Side-chain swaps in an antibody Fv against a Bacillota alpha/beta hydrolase-fold protein

The target is an alpha/beta hydrolase-fold protein from Bacillota, or possibly one domain of it: MDTLRFLTEQAIPSLKQQFDLLENIKIILGGYSLAGLFALWASTQTKLFYGVAAASPSVWFPGWMEFEQQHPIQAQHVYLSLGDKEEHTKNAVMAVVGDNIRALHSRLAERGTDCTLEWNSGGHFKDSDMRAAKAFRWMMEEHT

The starting Fv, with heavy (H:) and light (L:) chains each numbered sequentially, is: VH: EVQLVQSGAEVKKPGASVKVSCKASGYTFTDYYIYWVRQAPGQGLEWIGEIFPGSSLTNFNEKFKSRATLTVDTSTSTAYLELSSLRSEDTAVYYCARPAEEHYWGQGTLVTVSS VL: DIQMTQSPSSLSASVGDRVTITCKASQNIDRYLAWFQQKPGKAPKGLIRSASKLLSGVPSRFSGSGSGTDFTLTISSLQPEDFATYYCQQGDGYPWTFGQGTKVEIK

Predicted complex (target, then binder):
């Protein structure tokens, strides 16, 4: 929404101009939890992002799976991860996160997107900084 | 080794229904979409729809949406396509496939619709 | 629906020839195009995904290129086992759609 408009219309053009960056540089957007979902959603809105690194993304969010079905993720490279205990939550709305992330990964693979689904040990809040770092490392090591 | 094994050929009359099965093995059935494609004799390929066995989430080609039903039985790792109100133009080989980094296809099921 | 148009509809070639098949999409599909090979009486077999990425076990004489609306499958040196019908398929927008096919025949 407004955050995406700021990134695409102000921040990125300004950074390219201010630092004389190449017009075709590879832009990766990443996030954890809700910010991970935002990164996935942003990639449905624009082709600007070469890659999306979504760690433990909130893909349980109501309506997300149906929205992506009609507005596909456009990034060429997508990293997905989830803690192996996250789908065992007592919250029935969030408990679908495991099924949803597996379906999203399969849909991306069906389209031919370069994607992976990594499972981390533990629940949603364990080692979030480290899990985010792993996401960006995957983007850098296999795709540059 | 990934395998998709389909049910045998069917002969149906116009107005009937047909149910084609696709048994998967060699991978985690609930982790990947299965899609269905048909090919009329001497013709090209036409995508019917897909189902995610882990949640039964579906997508359909609008052409088939009113007549096609996709289901799964996760206990037997089997996907099903049911097509109702059959017409002679539904005569085709029906394929299941598991698309991903590898594309695995069933052997096909000939459905013949004749009066 | 996104329409996929292949050219030519058929061609005759000799073993060792370089063969080029084109596929045109009715709208920009970025790189979300796959190529399949089908021999008579057999299920299709995947060759290429994402316009240019060879699937496992596919011989290196097959290559794909293009993005946007125009795509090409190339067989650098045709072999006897390559005589088949080739299909492109777009994976950018539902419903997934196929080209009408290109039959490659022995000359």
């Amino acid at each position: 929404m407004d955050t995406l408009r700021f990134l695409t219309e102000q921040a990125i053009p300004s950074l390219k101009q201010q630092f004389d960056l190449l017009e075709n540089i590879k832009i990766i957007l990443g996030g954890y939890s809700l910010a991970g979902l935002f990164a996935l959603w942003a990639s449905t809105q624009t082709k600007l992002f070469y890659g999306v690194a979504a760690a433990s993304p909130s893909v349980w969010f109501p309506g997300w799976m149906e929205f992506e079905q009609q507005h596909p993720i456009q990034a060429q490279h997508v990293y997905l991860s989830l803690g192996d205990k996250e789908e065992h939550t007592k919250n029935a709305v969030m408990a679908v996160v495991g099924d949803n992330i597996r379906a999203l990964h399969s849909r991306l693979a069906e389209r031919g997107t370069d994607c992976t689904l990594e499972w981390n040990s533990g629940g949603h809040f364990k080692d979030s900084d480290m899990r985010a770092a792993k996401a960006f490392r995957w983007m850098m090591e296999e795709h540059t | 080794e990934v395998q998709l094994v389909q049910s045998g050929a069917e002969v149906k009359k116009p107005g009937a229904s047909v149910k084609v099965s696709c048994k998967a093995s060699g991978y985690t059935f609930t982790d990947y979409y299965i899609y269905w494609v048909r090919q009329a004799p001497g013709q090209g390929l036409e995508w019917i729809g897909e189902i995610f066995p882990g949640s039964s989430l579906t997508n359909f080609n609008e052409k088939f949406k009113s007549r096609a039903t996709l289901t799964v039985d996760t206990s037997t790792s089997t996907a099903y396509l049911e097509l109702s109100s059959l017409r002679s133009e539904d005569t085709a080989v029906y394929y299941c496939a598991r698309p991903a980094e590898e594309h695995y296809w069933g052997q096909g099921t000939l459905v013949t619709v004749s009066s | 629906d996104i329409q996929m148009t292949q050219s030519p509809s058929s061609l005759s070639a000799s073993v060792g020839d370089r063969v080029t098949i084109t596929c045109k999409a009715s709208q920009n599909i970025d790189r979300y195009l796959a190529w399949f090979q089908q021999k008579p009486g057999k299920a299709p077999k995947g060759l290429i995904r994402s316009a240019s990425k060879l699937l496992s076990g596919v011989p290196s004489r097959f290559s794909g290129s293009g993005s946007g609306t125009d795509f090409t499958l190339t067989i650098s040196s045709l072999q006897p086992e390559d005589f088949a019908t080739y299909y492109c398929q777009q994976g950018d927008g539902y419903p997934w759609t196929f080209g009408q096919g290109t039959k490659v025949e022995i000359k």

All structures here are predicted, and every binding outcome is computed from their interfaces rather than measured.

1. The first variant makes the swap H:Y33K in CDR-H1, and predicted affinity falls sharply. In the starting design, the tyrosine lies against target residues A103, S106 and R107 (target residues carry no prefix), hydrogen bonding to R107 and, through its backbone, to S106. With lysine, the Fv cannot be placed reliably. A flexible cation is probably a poor substitute for a broad ring on this helix, especially beside the positive R107. The starting design remains the current lead.

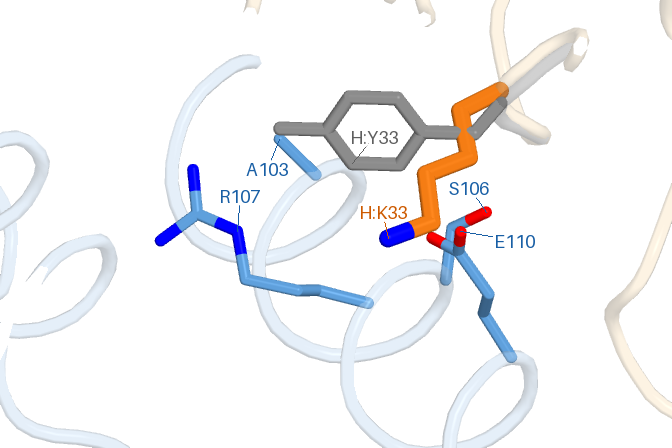
H:Y33K laid onto the earlier pose, with the old side chain gray, the new one orange and target residues A103, S106, R107 and E110 blue. Throughout, dashed lines are the polar contacts of just the one model drawn; the text follows the consensus of the predictions, so the two can differ.

2. With H:S55V in CDR-H2, computed binding goes down steeply. The serine rests against the target's D99, whereas the valine variant has no dependable pose. A small polar side chain may suit the edge of a carboxylate better than a branched hydrocarbon does. Serine is kept.

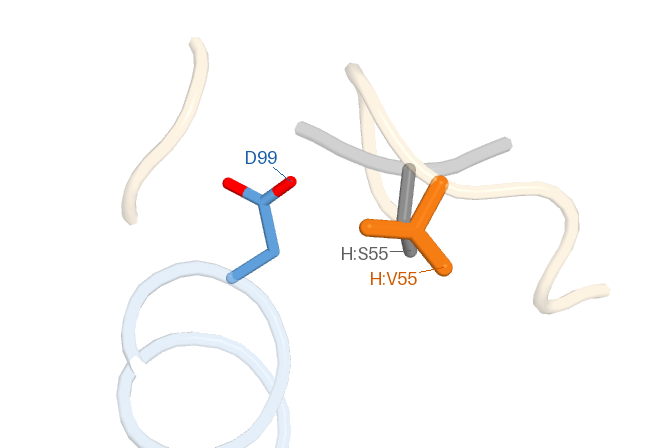
H:S55V beside target residue D99.

3. The swap L:D30N in CDR-L1 makes predicted binding stronger. The aspartate only grazes the target's K47, while the asparagine settles against that lysine and hydrogen bonds to it. In this pose, a well-placed neutral amide seems to be worth more than an opposite charge that hardly reaches its partner. The variant becomes the current lead.

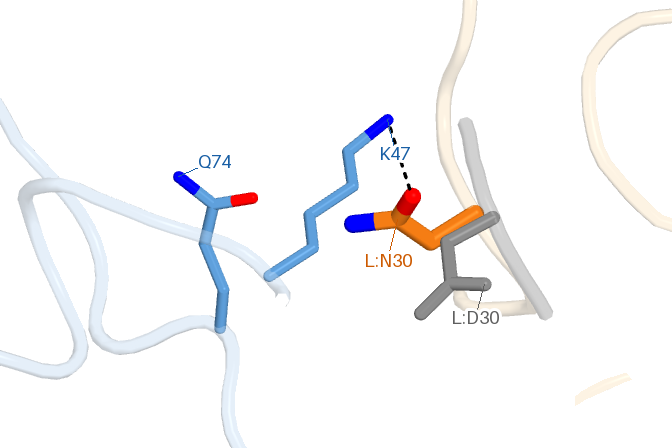
L:D30N with target residues K47 and Q74.

4. This variant combines H:E50R and H:N59L in CDR-H2 with H:P99I in CDR-H3, and the modelled interface deteriorates severely. In the current lead, H:N59 touches Q69, H:P99 touches E110, and H:E50 sits near the like charge of E110. Reversing that charge might look helpful, but the target's R107 is also close and could repel an arginine. No trustworthy pose emerges to test this idea, and no single swap can be blamed. All three are dropped.

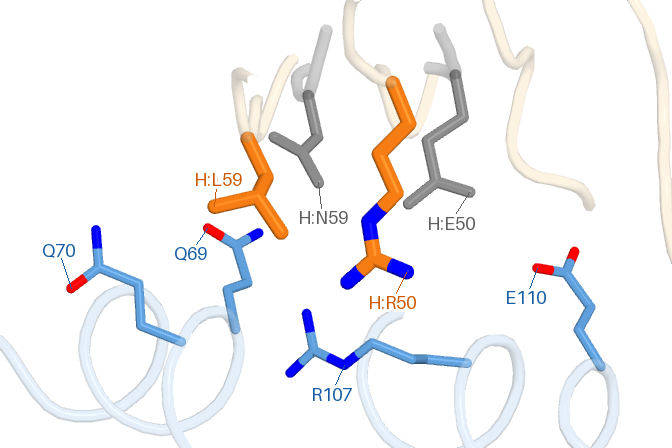
H:E50R and H:N59L with target residues Q69, Q70, R107 and E110.

5. The reversion L:N30D comes together with L:G91L and L:Y94F in CDR-L3, and predicted affinity rises. Where glycine scarcely met R111, L:L91 leans on E110 and makes a backbone hydrogen bond to R111. L:F94 keeps the tyrosine's contact with Q69 and also reaches R107. The pose shifts, and the restored L:D30 now forms a salt bridge with K47, which suggests that the value of this aspartate depends on how the Fv sits. Elsewhere, H:E50 gains a salt bridge with R107 and L:R31 a hydrogen bond to the Q74 backbone, while H:Y33 loses its hydrogen bond to R107. Added nonpolar packing against long charged side chains plausibly helps, although the credit cannot be divided. All three swaps pass into the current lead.

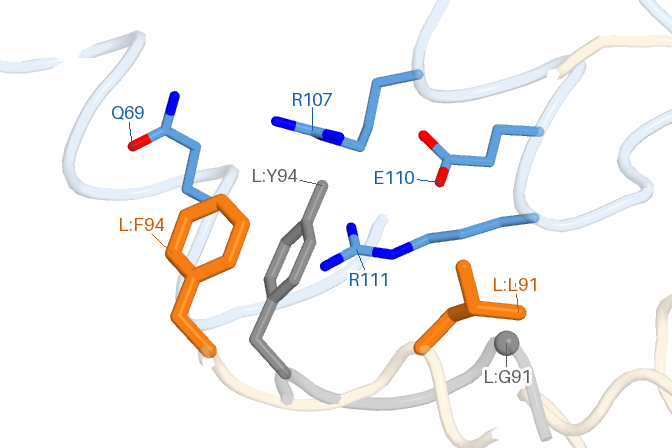
L:Y94F and L:G91L with target residues Q69, R107, E110 and R111.

6. After L:W96Y in CDR-L3, computed binding is essentially unchanged. The tryptophan lies against R107 and hydrogen bonds to E110, whereas the tyrosine hydrogen bonds to R107 and R111. The two polar aromatics appear to offer comparable ways of engaging this charged patch. The current lead retains tryptophan.

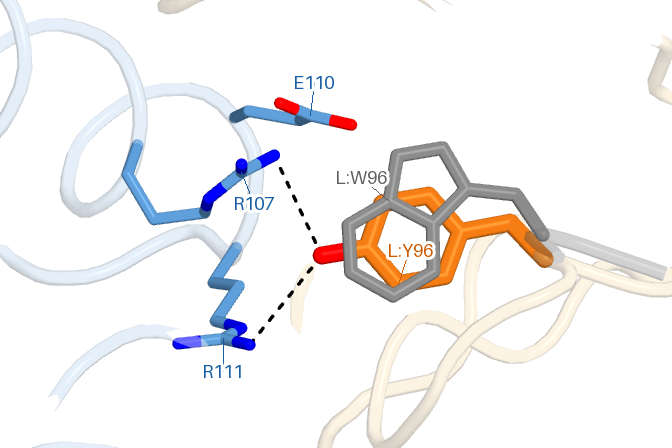
L:W96Y among target residues R107, E110 and R111.

7. Predicted binding is weaker with L:F94D in CDR-L3. The aspartate forms a salt bridge with R107 but gives up the ring's packing against Q69 and R107. Other contacts rearrange: L:S50 gains a hydrogen bond to the G112 backbone, and L:R49 loses its bond to the A109 backbone. The new ion pair probably fails to repay the lost packing and the cost of stripping water from a carboxylate. The swap is not carried forward.

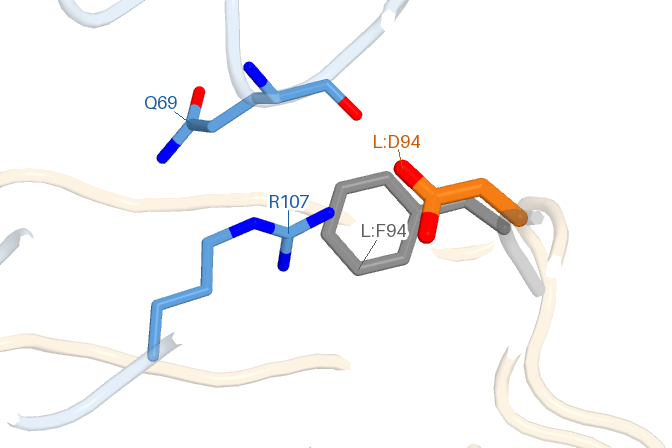
L:F94D with target residues Q69 and R107, the old binder laid onto the new pose.

8. When H:Y33W and H:Y35K in CDR-H1 join L:F94L in CDR-L3, the modelled interface improves. H:W33 preserves the tyrosine's contacts with A103, S106 and R107 and adds a hydrogen bond to the A103 backbone, a role that suits the indole NH. H:Y35 hardly reached E110, but H:K35 forms a salt bridge with it, at the price of lying near the positive R107. L:L94 stays against Q69, gives up R107 and makes a backbone hydrogen bond to Q70. The unfavorable approach of H:E50 to E110 disappears, as does the hydrogen bond from L:W96 to E110. With H:K35 facing E110 and H:E50 facing R107, the charges look better matched, though no swap is tested alone. This variant takes over as the current lead.

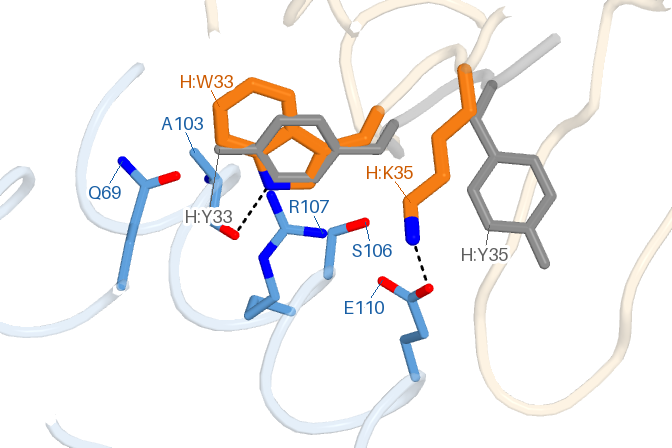
H:Y33W and H:Y35K with target residues Q69, A103, S106, R107 and E110.

9. The swaps H:D31E in CDR-H1, H:E50F in CDR-H2 and L:D30M in CDR-L1 send computed binding far down. Each removes a salt bridge. H:E31 keeps its charge but only brushes R102, H:F50 finds no stable partner in place of R107, and L:M30 trades the ion pair with K47 for packing against K47, Q74 and Q76. H:W33 also loses its backbone hydrogen bond to S106. New contacts, including H:L57 against M65, apparently cannot make up for the lost charge pairing. The current lead stands.

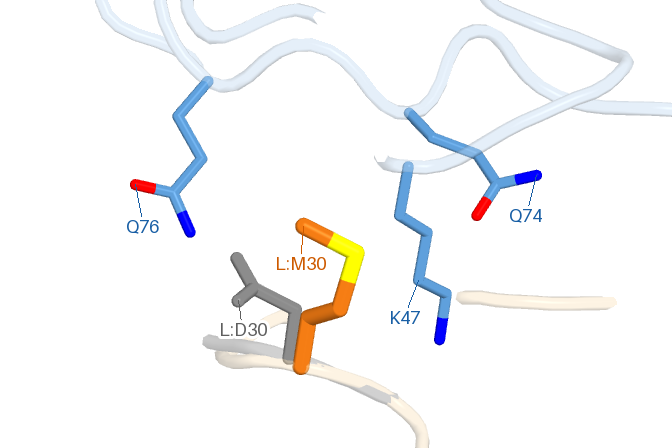
L:D30M with target residues K47, Q74 and Q76, the old binder laid onto the new pose.

10. A variant carrying H:E50P and H:F52L in CDR-H2 and the framework swap L:R49Y shows much weaker predicted binding. In the current lead, H:E50 pairs with R107, H:F52 covers D99, R102 and A103, and L:R49 lies against G112 while hydrogen bonding to the A109 backbone. The variant's placement is too uncertain for new contacts to be read. Proline cannot keep the salt bridge and may distort its strand, but the other swaps could matter as much. None is retained.

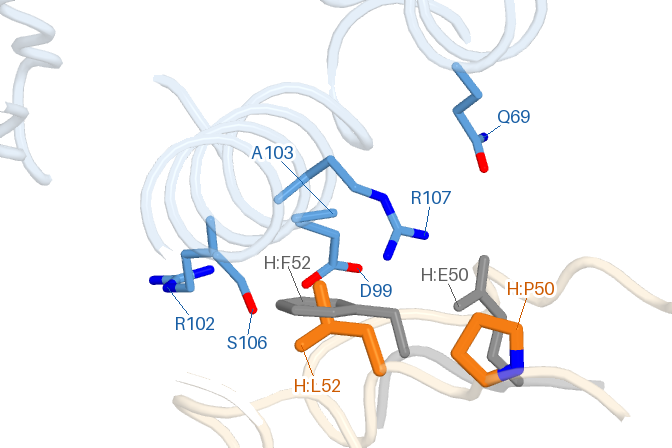
H:F52L and H:E50P laid onto the earlier pose, with target residues Q69, D99, R102, A103, S106 and R107.

11. With H:N59T in CDR-H2 and both L:D30S and L:Y32E in CDR-L1, predicted affinity falls. The threonine maintains the hydrogen bond to Q69, so the light-chain swaps are the likelier cause. L:S30 makes only marginal contact with K47, where aspartate had a salt bridge. L:E32 still meets R111 but lacks the tyrosine's packing against P72 and its hydrogen bond to the I73 backbone. The backbone hydrogen bonds of L:D92 and L:L94 are lost as well, and the variant is set aside.

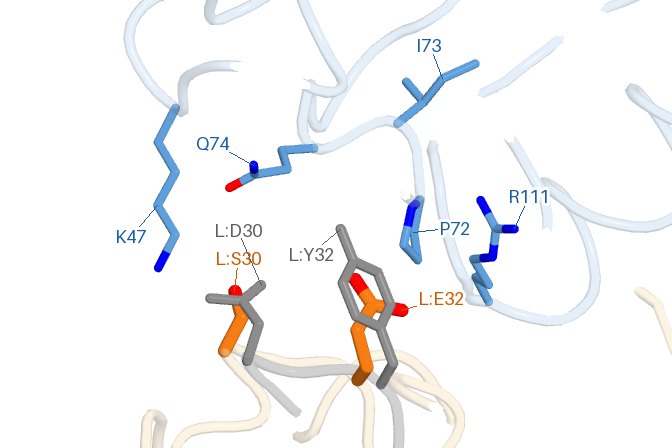
L:Y32E and L:D30S with target residues K47, P72, I73, Q74 and R111.

12. Combining H:D31S in CDR-H1, H:F52D in CDR-H2 and L:L94I in CDR-L3 makes the modelled interface deteriorate greatly. The swaps remove the acid paired with R102, replace the ring over D99, R102 and A103, and reshape the side chain against Q69. No credible pose results. Repulsion between H:D52 and the target's D99 is one possible contributor, but it cannot be separated from the other changes. The current lead is kept.

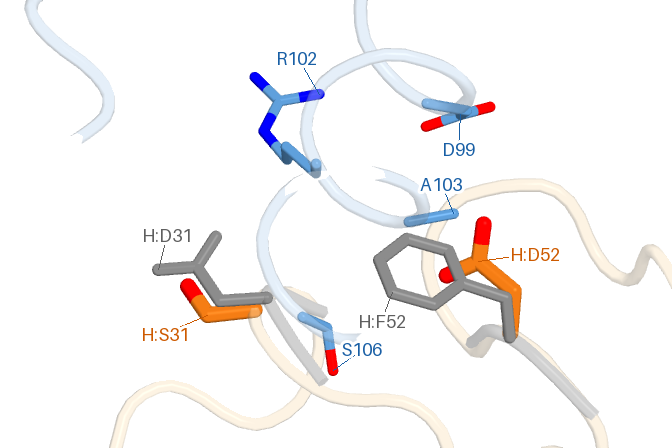
H:F52D and H:D31S laid onto the earlier pose, with target residues D99, R102, A103 and S106.

13. The charge reversal H:E101K in CDR-H3 leaves predicted affinity about level. The glutamate rests on A109, while the lysine only skims A109 and E110 and forms no salt bridge. This position seems to contribute little with either charge, and the glutamate stays.

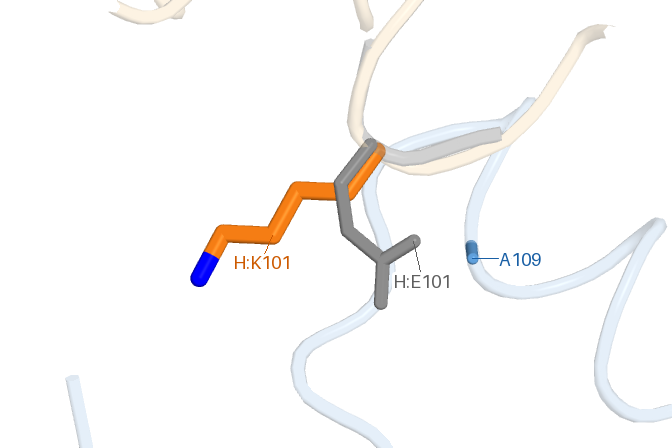
H:E101K beside target residue A109.

14. Computed binding holds roughly steady when H:W33Y in CDR-H1 accompanies L:Y32W in CDR-L1 and L:L94P in CDR-L3. H:Y33 still lies against A103 and R107 but hydrogen bonds to Q69 instead of the A103 backbone. L:W32 keeps R111 and exchanges P72 and I73 for packing and a hydrogen bond at Q74, while L:P94 rests against Q70. H:L57 gains contact with M65 and Q69, and L:R31 loses its bonds to the Q74 and A75 backbone. Gains and losses appear to cancel, so the current lead is unchanged.

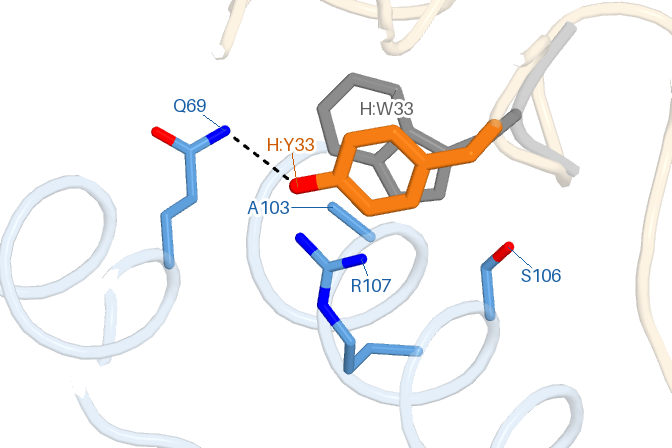
H:W33Y with target residues Q69, A103, S106 and R107.

15. With H:L57F in CDR-H2, L:R31G in CDR-L1 and L:R49E in the framework, predicted binding is far weaker. In the current lead, H:L57 has only glancing contact with N100 and A103, but both arginines hydrogen bond to the target's backbone, L:R31 at Q74 and A75 and L:R49 at A109. The variant yields no reliable pose. Neither glycine nor glutamate supplies an arginine's side-chain donors, which may explain the result, although a cost from the phenylalanine cannot be excluded. The swaps are discarded.

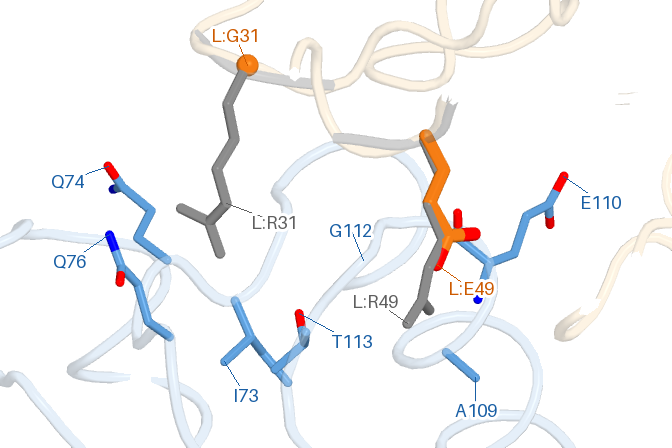
L:R31G and L:R49E laid onto the earlier pose, with target residues I73, Q74, Q76, A109, E110, G112 and T113.

The best design overall is variant 8, which differs from the start by H:Y33W, H:Y35K, L:G91L and L:Y94L. Its interface is modelled with confidence, and its predicted binding is far stronger than that of the starting Fv. Its sequence is: VH: EVQLVQSGAEVKKPGASVKVSCKASGYTFTDYWIKWVRQAPGQGLEWIGEIFPGSSLTNFNEKFKSRATLTVDTSTSTAYLELSSLRSEDTAVYYCARPAEEHYWGQGTLVTVSS VL: DIQMTQSPSSLSASVGDRVTITCKASQNIDRYLAWFQQKPGKAPKGLIRSASKLLSGVPSRFSGSGSGTDFTLTISSLQPEDFATYYCQQLDGLPWTFGQGTKVEIK

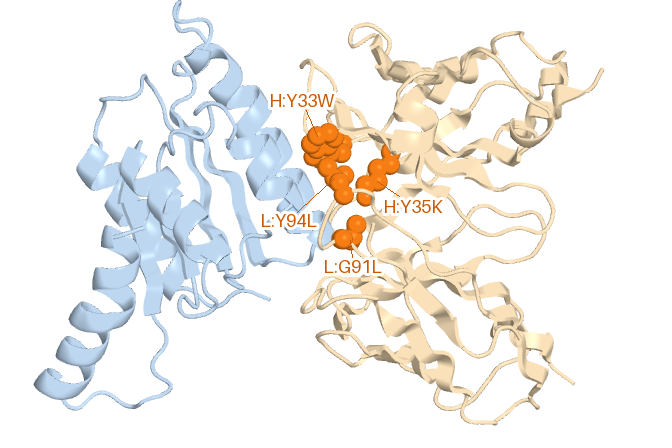
The whole final complex, with the target pale blue, the binder pale orange and the side chains that differ from the start as orange spheres.

The predictions favor a binder that covers the target helix from D99 to R111 with aromatic rings and matches its charges. Single swaps give the clearest support for an aromatic residue at H:33, a small polar serine at H:55 and a nonpolar side chain rather than an acid at L:94. Evidence from combined swaps is less direct, but it favors H:F52 and L:L91 against the helix and salt bridges from H:D31 to R102, H:E50 to R107 and H:K35 to E110. Along the neighboring loops, it favors L:D30 opposite K47 (asparagine does better in the starting pose), an aromatic residue at L:32, and arginines at L:31 and L:49 to bond with the target's backbone. Tyrosine is tolerated at L:96, as is lysine at H:101. The predictions disfavor replacing the rings at H:33, H:52, L:32 or L:94 with charged residues, placing valine at H:55, and making sets of swaps that strip away established salt bridges or backbone hydrogen bonds without an adequate replacement.